# Fitting a minibinder to a bacterial DUF2203 family protein

A tryptophan on a loop is the landmark of this site on the target, a bacterial DUF2203 family protein. Around it lie helices and strands that offer both hydrophobic and polar surface. The binder is a 72-residue minibinder.

Target sequence: MAEYKTKRIFTYEEALEALPQVQKITTEAIQEISVLAAQIFALRDEDQKKRYEKQQAVIVNNWVQTLEQMGCEVKGLWLVDFDNGEGYYCWQYPESNLEYFHGYTEGFAGRSKLF

Starting binder: KKVDLKKFVKKSFEIIKDRLKQNGDEELLKEFEDYIKNYPKDEDDDMGAIAYMVRITAKLNPSLFGEDFLKR

Here is the predicted structure of the unmutated complex.
């Protein structure tokens, strides 16, 4: 009960070191979902379709939990933030680099390029 | 421990809507906004919304998904 979320503050270098694993975890989740999406598309049975949609939701839930266990904060589908003590380094799939930052209250729409 | 799906879906709606506005894809943005407007509130619909958003994000990044996924 004491540690549902580990407080983690990332330096830029720490976030860069974590980014390849974040990208891998996200790409694998997307690949699993893509297989299910193809199966859903072929189905005529509404109950079976809903069962596959439930499996997609489980994959998304596991994706969120895995990233949060690494200390990241998931703000929405395919969007991952790294808390640096002043705001967030911000990454959204499929960005290849960690190039964006936003304050705690600005959100994704307010992010600006670091470089 | 368990993700609050309703909250996750609502946050994801805003992020994807902002992305569609930035891209200037007015037809897809209108489709997405119509979906949100008619979005029902039970649990089965939250899972369907995730599946729908997966499809929308695939259309935004077509090179990332296989050709079979994008055919419909």
């Amino acid at each position: 009960m004491a540690e549902y979320k580990t407080k983690r503050i990332f330096t830029y270098e720490e976030a860069l070191e974590a980014l390849p694993q974040v990208q891998k975890i996200t790409t694998e989740a997307i690949q699993e979902i893509s297989v299910l999406a193809a199966q859903i598309f072929a189905l005529r049975d509404e109950d079976q379709k809903k069962r596959y949609e439930k499996q997609q939701a489980v994959i998304v839930n596991n994706w969120v939990q895995t990233l949060e266990q690494m200390g990241c904060e998931v703000k929405g589908l395919w969007l991952v933030d790294f808390d640096n003590g002043e705001g967030y380094y911000c990454w959204q799939y499929p960005e290849s680099n960690l190039e964006y930052f936003h304050g705690y209250t600005e959100g994704f729409a307010g992010r600006s390029k670091l470089f | 421990k368990k993700v609050d799906l309703k909250k996750f879906v609502k946050k994801s709606f805003e992020i994807i809507k902002d992305r569609l506005k930035q891209n200037g894809d007015e037809e897809l943005l209108k489709e997405f906004e119509d979906y949100i407007k008619n979005y029902p509130k039970d649990e089965d619909d939250d899972m369907g919304a995730i599946a729908y958003m997966v499809r929308i994000t695939a259309k935004l990044n077509p090179s990332l998904f296989g050709e079979d996924f994008l055919k419909r």

All structures and outcomes here come from computation, not from experiment. Each round edits the best binder so far, which I call the working design. Edits are always to the binder, and target residues are labelled as such.

## Helices 1 and 3 and the N-terminal loop

Round 1 makes S12->L and A51->G. S12, on helix 1, hydrogen bonds to the backbone of target L77, while A51, on helix 3, only grazes target E53 and Q56. The binder is predicted to be far looser than the starting design, and no reliable pose emerges. Leucine cannot make the serine's bond and glycine tends to weaken helices, so either could be responsible.

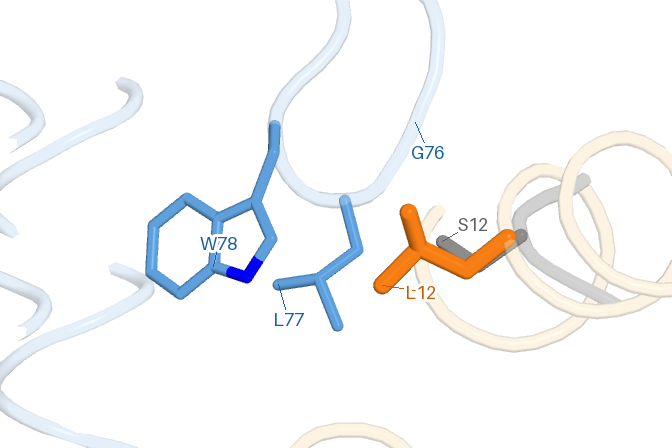
S12->L overlaid on the earlier pose, with the old side chain gray, the new one orange, and target G76, L77 and W78 blue. Dashes in these pictures mark polar contacts in a single prediction; the text counts only contacts that most of the models share.

Round 2 tries V3->I and A51->I. V3, in the N-terminal loop, rests on target N61 and V64 and makes a backbone hydrogen bond to the former; A51 hardly reaches the target. The prediction is favorable, and this becomes the working design. I3 keeps the bond and the contact with target V64, and I51 meets target Q56. Elsewhere, binder D18 reaches target A109, and binder Q22 hydrogen bonds to target R111 and the backbone of target F108. The larger side chains may seat the binder better, though neither can be credited alone.

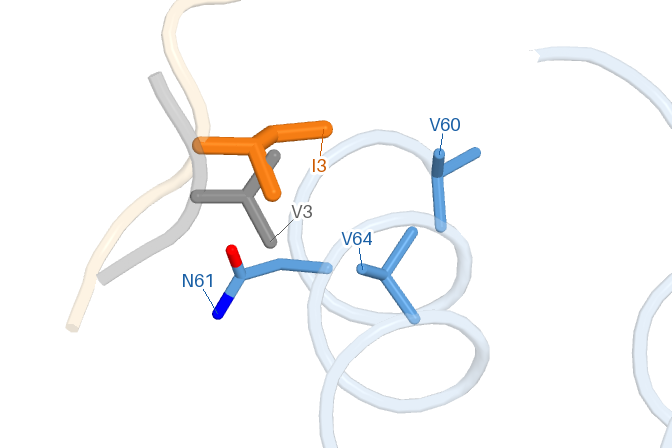
V3->I beside target V60, N61 and V64.

Round 3 combines F8->L, S12->A, F65->M and F69->Y. F8, on helix 1, covers target V60, V64, G76 and L77, beside the S12 bond. Loop residue F65 touches target I30 and S34, and F69, on helix 4, touches target S34 and A37. In the model, this seems to hurt binding badly. The binder has no dependable placement, plausibly because helix 1 loses a ring and a hydroxyl together.

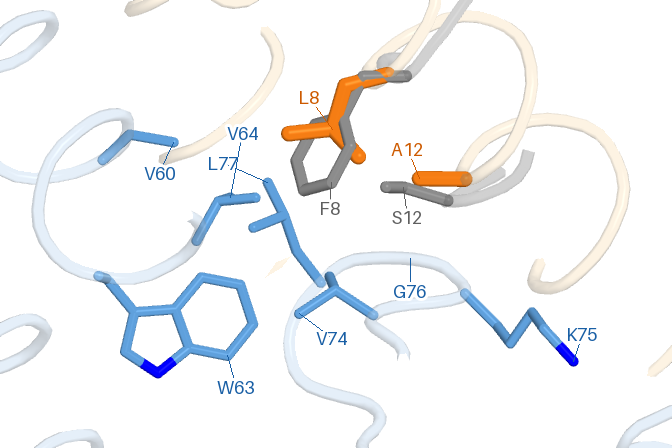
F8->L and S12->A with target V60, W63, V64 and V74 to L77.

Round 4 brings S12->K, I51->K and F69->Q, where the old residues contact target L77, Q56, and S34 and A37, respectively. Expected binding is much looser than the working design's, with no trustworthy pose. Giving up two hydrophobic side chains along with the serine may be too costly.

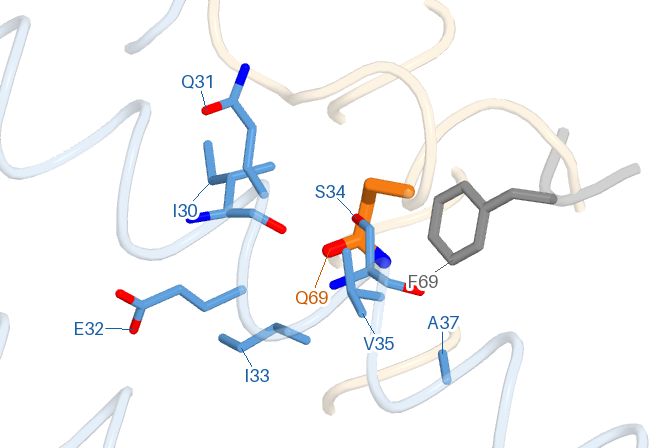
F69->Q overlaid on the earlier pose, near target I30, I33, S34 and A37.

Round 5 makes K1->R, I51->L and N61->Q. K1 has a backbone hydrogen bond to target Q65, I51 lies against target Q56, and the binder's own N61, in a loop, touches target P94. The computed effect is about nil, so the working design stands. R1 only skims target N61 and Q65, L51 moves to target A37, and Q61 finds no lasting partner. The original contacts appear dispensable, at least in this combination.

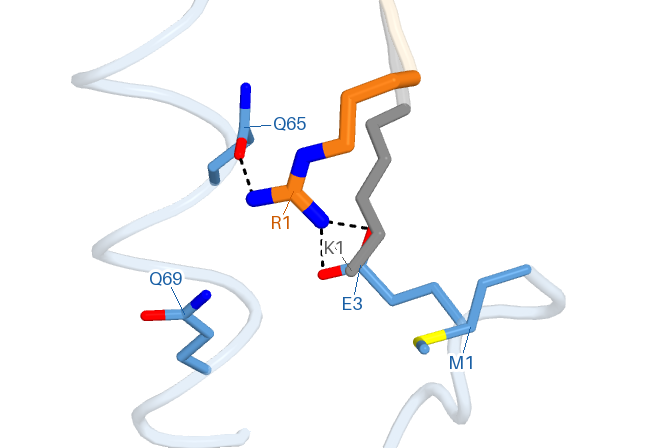
K1->R with target M1, E3, Q65 and Q69.

Round 6 pairs Q22->M with M47->L. Q22, on helix 1, hydrogen bonds to target F108 and R111, and M47, on helix 3, lies across target E53, Q56 and A57. The pair seems to hurt predicted binding. M22 sits against target F108 and A109, and L47 against target E53, K54 and A57. Both still make contact, so I suspect the lost glutamine bonds, which methionine cannot replace.

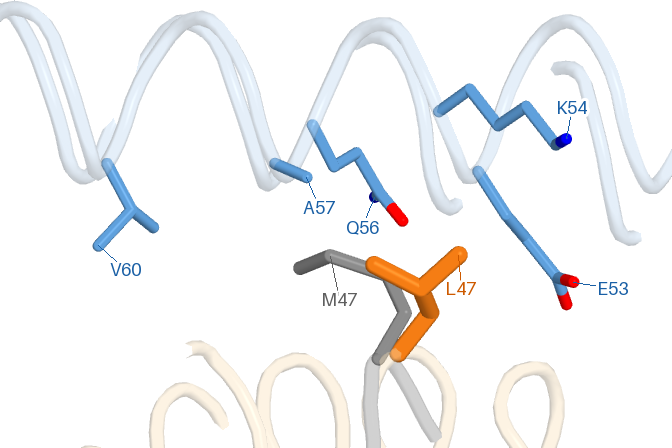
M47->L beside target E53, K54, Q56, A57 and V60.

## Helix 1 and the patch around target G76

Round 7 applies F8->E, I15->V, R55->H and F69->V. F8 covers its hydrophobic patch, and I15, further along helix 1, meets target K75, G76, L79 and F108. R55, on helix 3, brushes target A37, which binder F69 also contacts. The binder is modelled as far looser and cannot be placed with confidence. A carboxylate facing valines and leucine is the likeliest of the four causes.

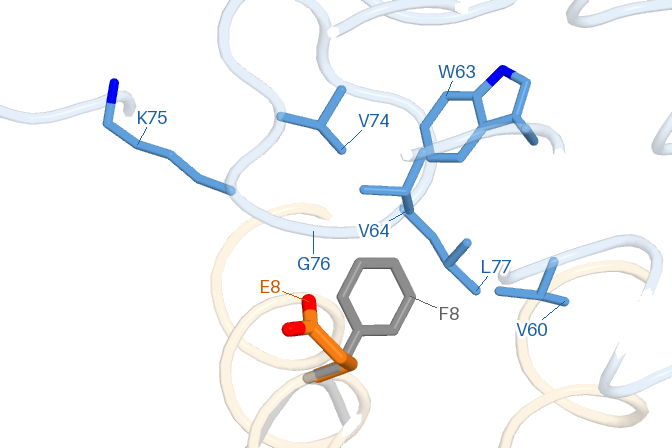
F8->E overlaid on the earlier pose, among target V60, W63, V64, G76 and L77.

Round 8 makes S12->T and I15->W, changing the residues that face target L77 and L79. The prediction is strongly unfavorable, and there is no convincing pose. Threonine retains a hydroxyl, but its methyl group may disturb the bond's geometry, and tryptophan may be too bulky to lie against the target's strands.

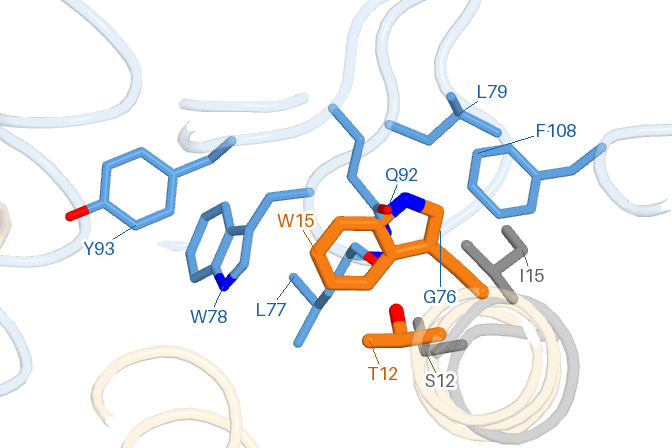
I15->W and S12->T overlaid on the earlier pose, near target G76 to L79, Q92 and F108.

Round 9 tries K2->H and F8->D. K2 has only glancing contact with target N61 and Q65, whereas F8 lies on the patch around target V60 and V64. The edits seem to hurt modelled binding severely, leaving the pose uncertain. Aspartate is short and costly to strip of water, so it probably makes a poor substitute for the ring.

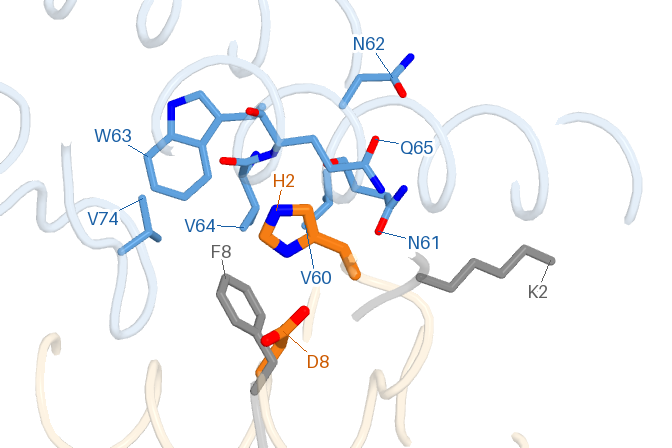
F8->D and K2->H overlaid on the earlier pose, with target V60 to Q65 and V74.

Round 10 combines K1->I, F8->R and D18->S. Besides F8 on its patch, this involves the K1 backbone bond to target Q65 and the contact of D18, on helix 1, with target F108 and A109. Predicted binding is far looser, and no clear pose forms. A positive charge at position 8 looks no more suitable than a negative one, although the companion edits may contribute.

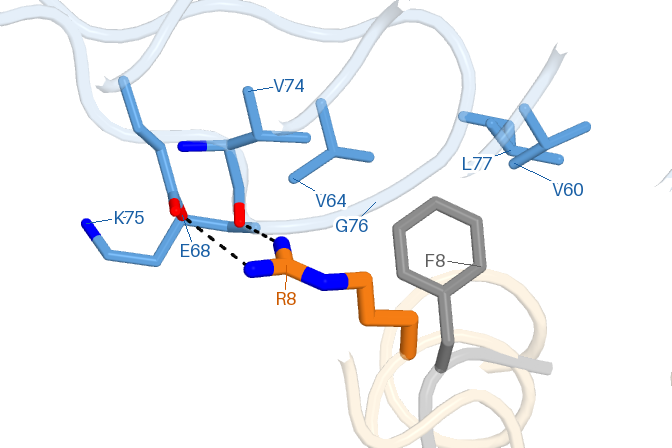
F8->R with target V60, V64, E68 and V74 to L77.

## Around the target's helices

Round 11 makes K11->D, I16->V and F65->M. On helix 1, K11 just reaches target K75, and I16 grazes target L77 and Q92; F65 rests on target I30 and S34. No real effect is predicted, and the edits are not kept. D11, V16 and M65 only brush target K75, L77 and S34, respectively, while binder F8 adds target V74. These positions seem tolerant, which suggests F65->M is not the main problem in round 3.

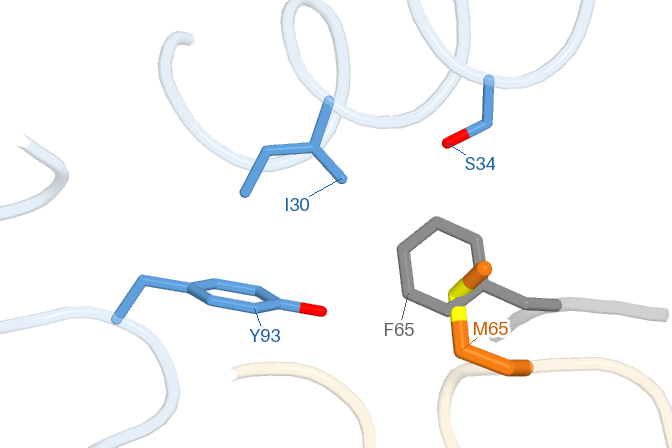
F65->M near target I30, S34 and Y93.

Round 12 introduces K1->S, K2->N and M47->E. K1 bonds to target Q65, K2 skims the same helix, and M47 lies on target E53, Q56 and A57. This seems to help computed binding and becomes the working design. S1 now makes its backbone bond to target N61, N2 stays peripheral, and E47 lies on target E53, K54 and A57.

Further away, binder V54, L64 and F65 gain target L77, P94 and Y93, respectively. Binder S12 loses its packing with target L77 but keeps the bond, and binder R19 loses both a salt bridge to target E95 and a close approach to the like-charged target R111. Glutamate near target K54 sounds attractive, but no salt bridge appears there, and the contacts single out no cause.

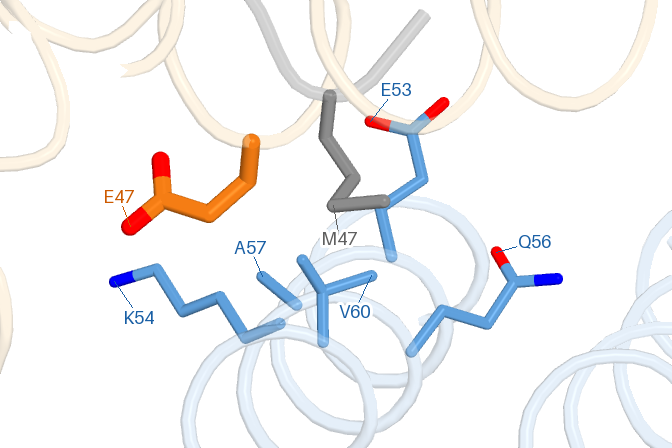
M47->E beside target E53, K54, Q56, A57 and V60.

Round 13 makes F8->Y, I51->Q and N61->L. F8 still covers target V60, V64, G76 and L77, I51 touches target Q56, and binder N61 touches target P94. The modelled result is very unfavorable, without a credible pose. Even an added hydroxyl may be unwelcome on the hydrophobic patch, but the other edits leave that open.

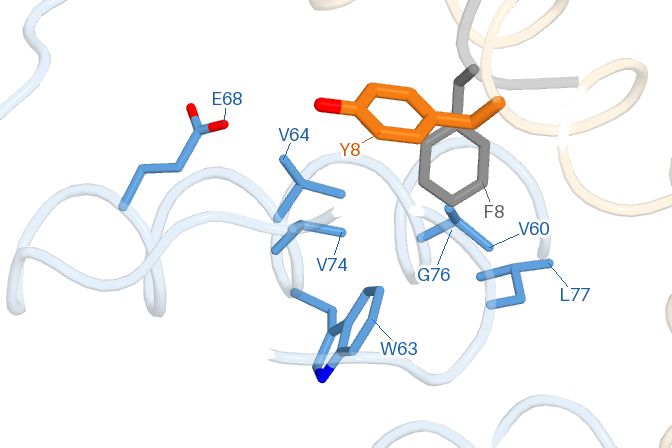
F8->Y among target V60, W63, V64, G76 and L77.

Round 14 tries I3->K, F8->E, E47->D and R72->Y. I3 and F8 share target V64, E47 lies by target K54, and the C-terminal R72 grazes target F41. The set seems to hurt predicted binding greatly. No placement is reliable, probably because two hydrophobic residues on the same target helix become charged.

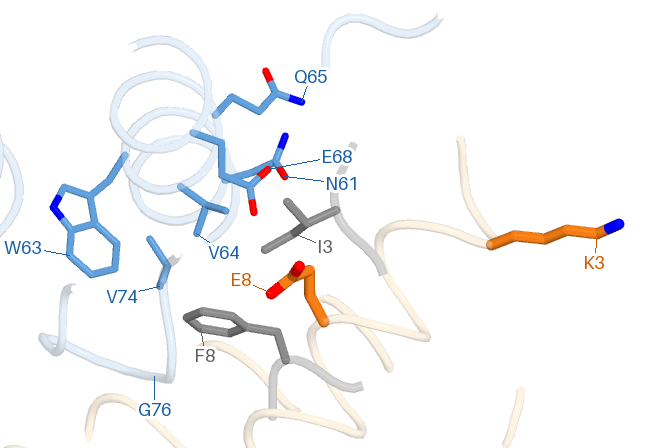
F8->E and I3->K with target N61, W63, V64, Q65 and G76.

Round 15 makes E47->K and F65->K. E47 contacts target E53, K54 and A57, and F65 now leans on target Y93. Expected binding is on par with the working design, which stays. The pose shifts: K47 scarcely reaches target E53, and K65 has no consistent contact. Binder F8 gains target V74 and binder S12 settles against target G76 and L77, while binder V54 and L64 lose target L77 and P94. The gains may offset the losses, and a negative charge at position 47 appears unnecessary.

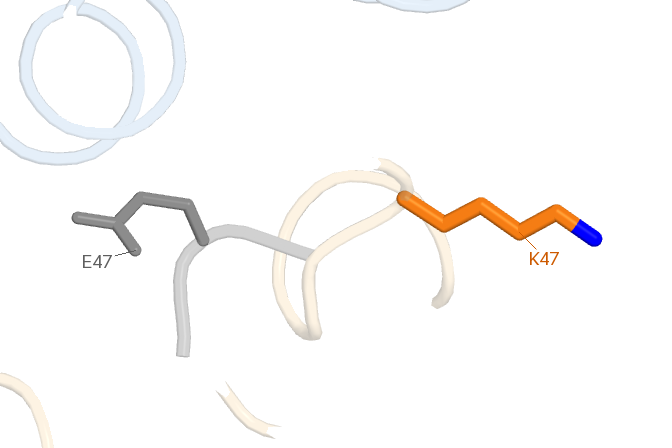
E47->K, with the old binder overlaid on the new pose.

## The target's strands and binder helix 3

Round 16 pairs N2->S with I15->D. N2 skims target N61 and Q65, and I15 sits on target K75, G76 and L79. The computed outcome is sharply unfavorable. S2 grazes target E3, and D15 only brushes the isoleucine's partners and target F108. Binder K11 and R19 gain bonds to the target backbone, but binder I3 and S12 lose their hydrogen bonds and binder F8 loses target G76. A charge facing target L79 probably unseats helix 1.

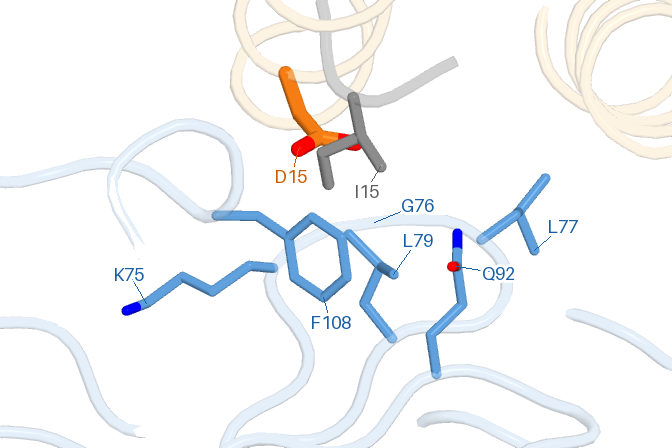
I15->D near target K75, G76, L77, L79, Q92 and F108.

Round 17 applies D45->E, G48->N and I50->N. Loop residue D45 has no regular partner; on helix 3, G48 just reaches target E53 and I50 rests on target V60. This seems to hurt modelled binding heavily, and the pose is unresolved. Losing the hydrophobic contact of I50 is a plausible cause, and asparagine is also a poor helix former.

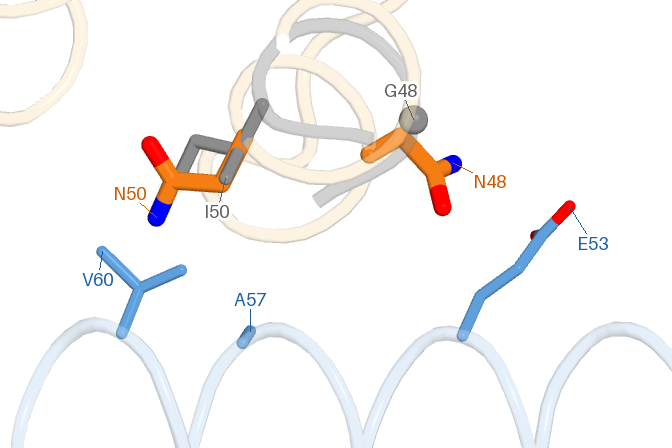
I50->N and G48->N with target E53, A57 and V60.

Round 18 combines I15->V, G48->R, I51->S and R72->W. I15 contacts target K75, G76 and L79, and I51 contacts target Q56, while G48 and R72 only graze target E53 and F41. The binder is predicted to be tighter and becomes the working design. R48 forms salt bridges with target E46 and E53, S51 touches target E53 and hydrogen bonds to target Q56, and W72 spreads over target A37, I40 and F41. V15 keeps only target L79. Binder I50 gains target A57, and binder V54 loses target L77 and W78.

My reading is that arginine between two acids and an indole on hydrophobic surface outweigh the lost packing, although no edit is isolated. Valine is evidently workable at position 15, which adds to the suspicion on F8->E in round 7.

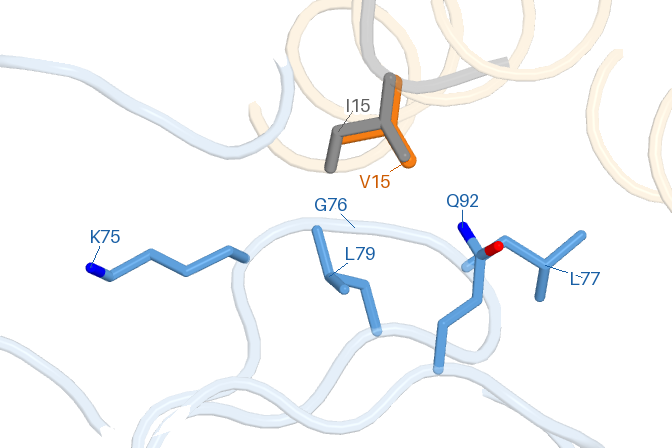
I15->V beside target K75, G76, L77, L79 and Q92.

Round 19 makes N2->A, S12->Y, L64->Y and K71->R. N2 is peripheral, S12 bonds to the backbone of target L77, loop residue L64 touches target Y93, and K71, on helix 4, touches target F41. The edits seem to hurt predicted binding and are dropped. Y12 lies along target V74 to G76 and bonds to the backbone of target V74 instead. A2 has no stable contact, Y64 moves to target P94, and R71 stays on target F41. Despite some gains elsewhere, binder I3 loses its backbone bond and binder F8 loses target W63 and G76, so Y12 may be displacing its neighbors.

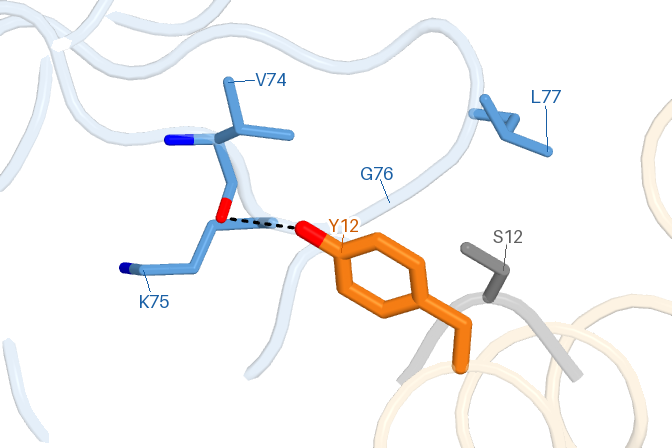
S12->Y against target V74, K75, G76 and L77.

## What this target wants from a binder

The overall best is the design from round 18, predicted to bind far better than the start. Its net edits are K1->S, K2->N, V3->I, I15->V, M47->E, G48->R, A51->S and R72->W.

Final binder: SNIDLKKFVKKSFEVIKDRLKQNGDEELLKEFEDYIKNYPKDEDDDERAISYMVRITAKLNPSLFGEDFLKW

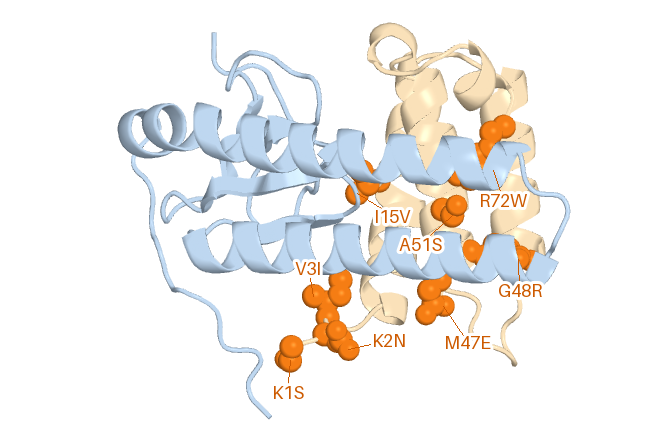
The whole final complex, with the target pale blue, the binder pale orange, and side chains that differ from the start as orange spheres.

Because edits always come in groups, advice on single positions is inference. On binder helix 1, the predictions favor phenylalanine at 8 for the patch around target V60 and V64, serine at 12 for the backbone of target L77, and isoleucine or valine at 15 against target L79. Glutamine at 22 looks worth keeping.

Around that core, they favor aliphatic residues at binder positions 3 and 50, arginine at 48 facing target E46 and E53, and tryptophan at 72 over target A37, I40 and F41. Position 51 can meet target Q56 by packing or by a hydrogen bond, and binder positions 1, 2, 47 and 65 accept varied side chains.

The predictions argue against charge at position 8, and no variant that replaces its phenylalanine fares well. They also disfavor replacing binder S12, putting aspartate or tryptophan at 15, and probably making position 50 polar.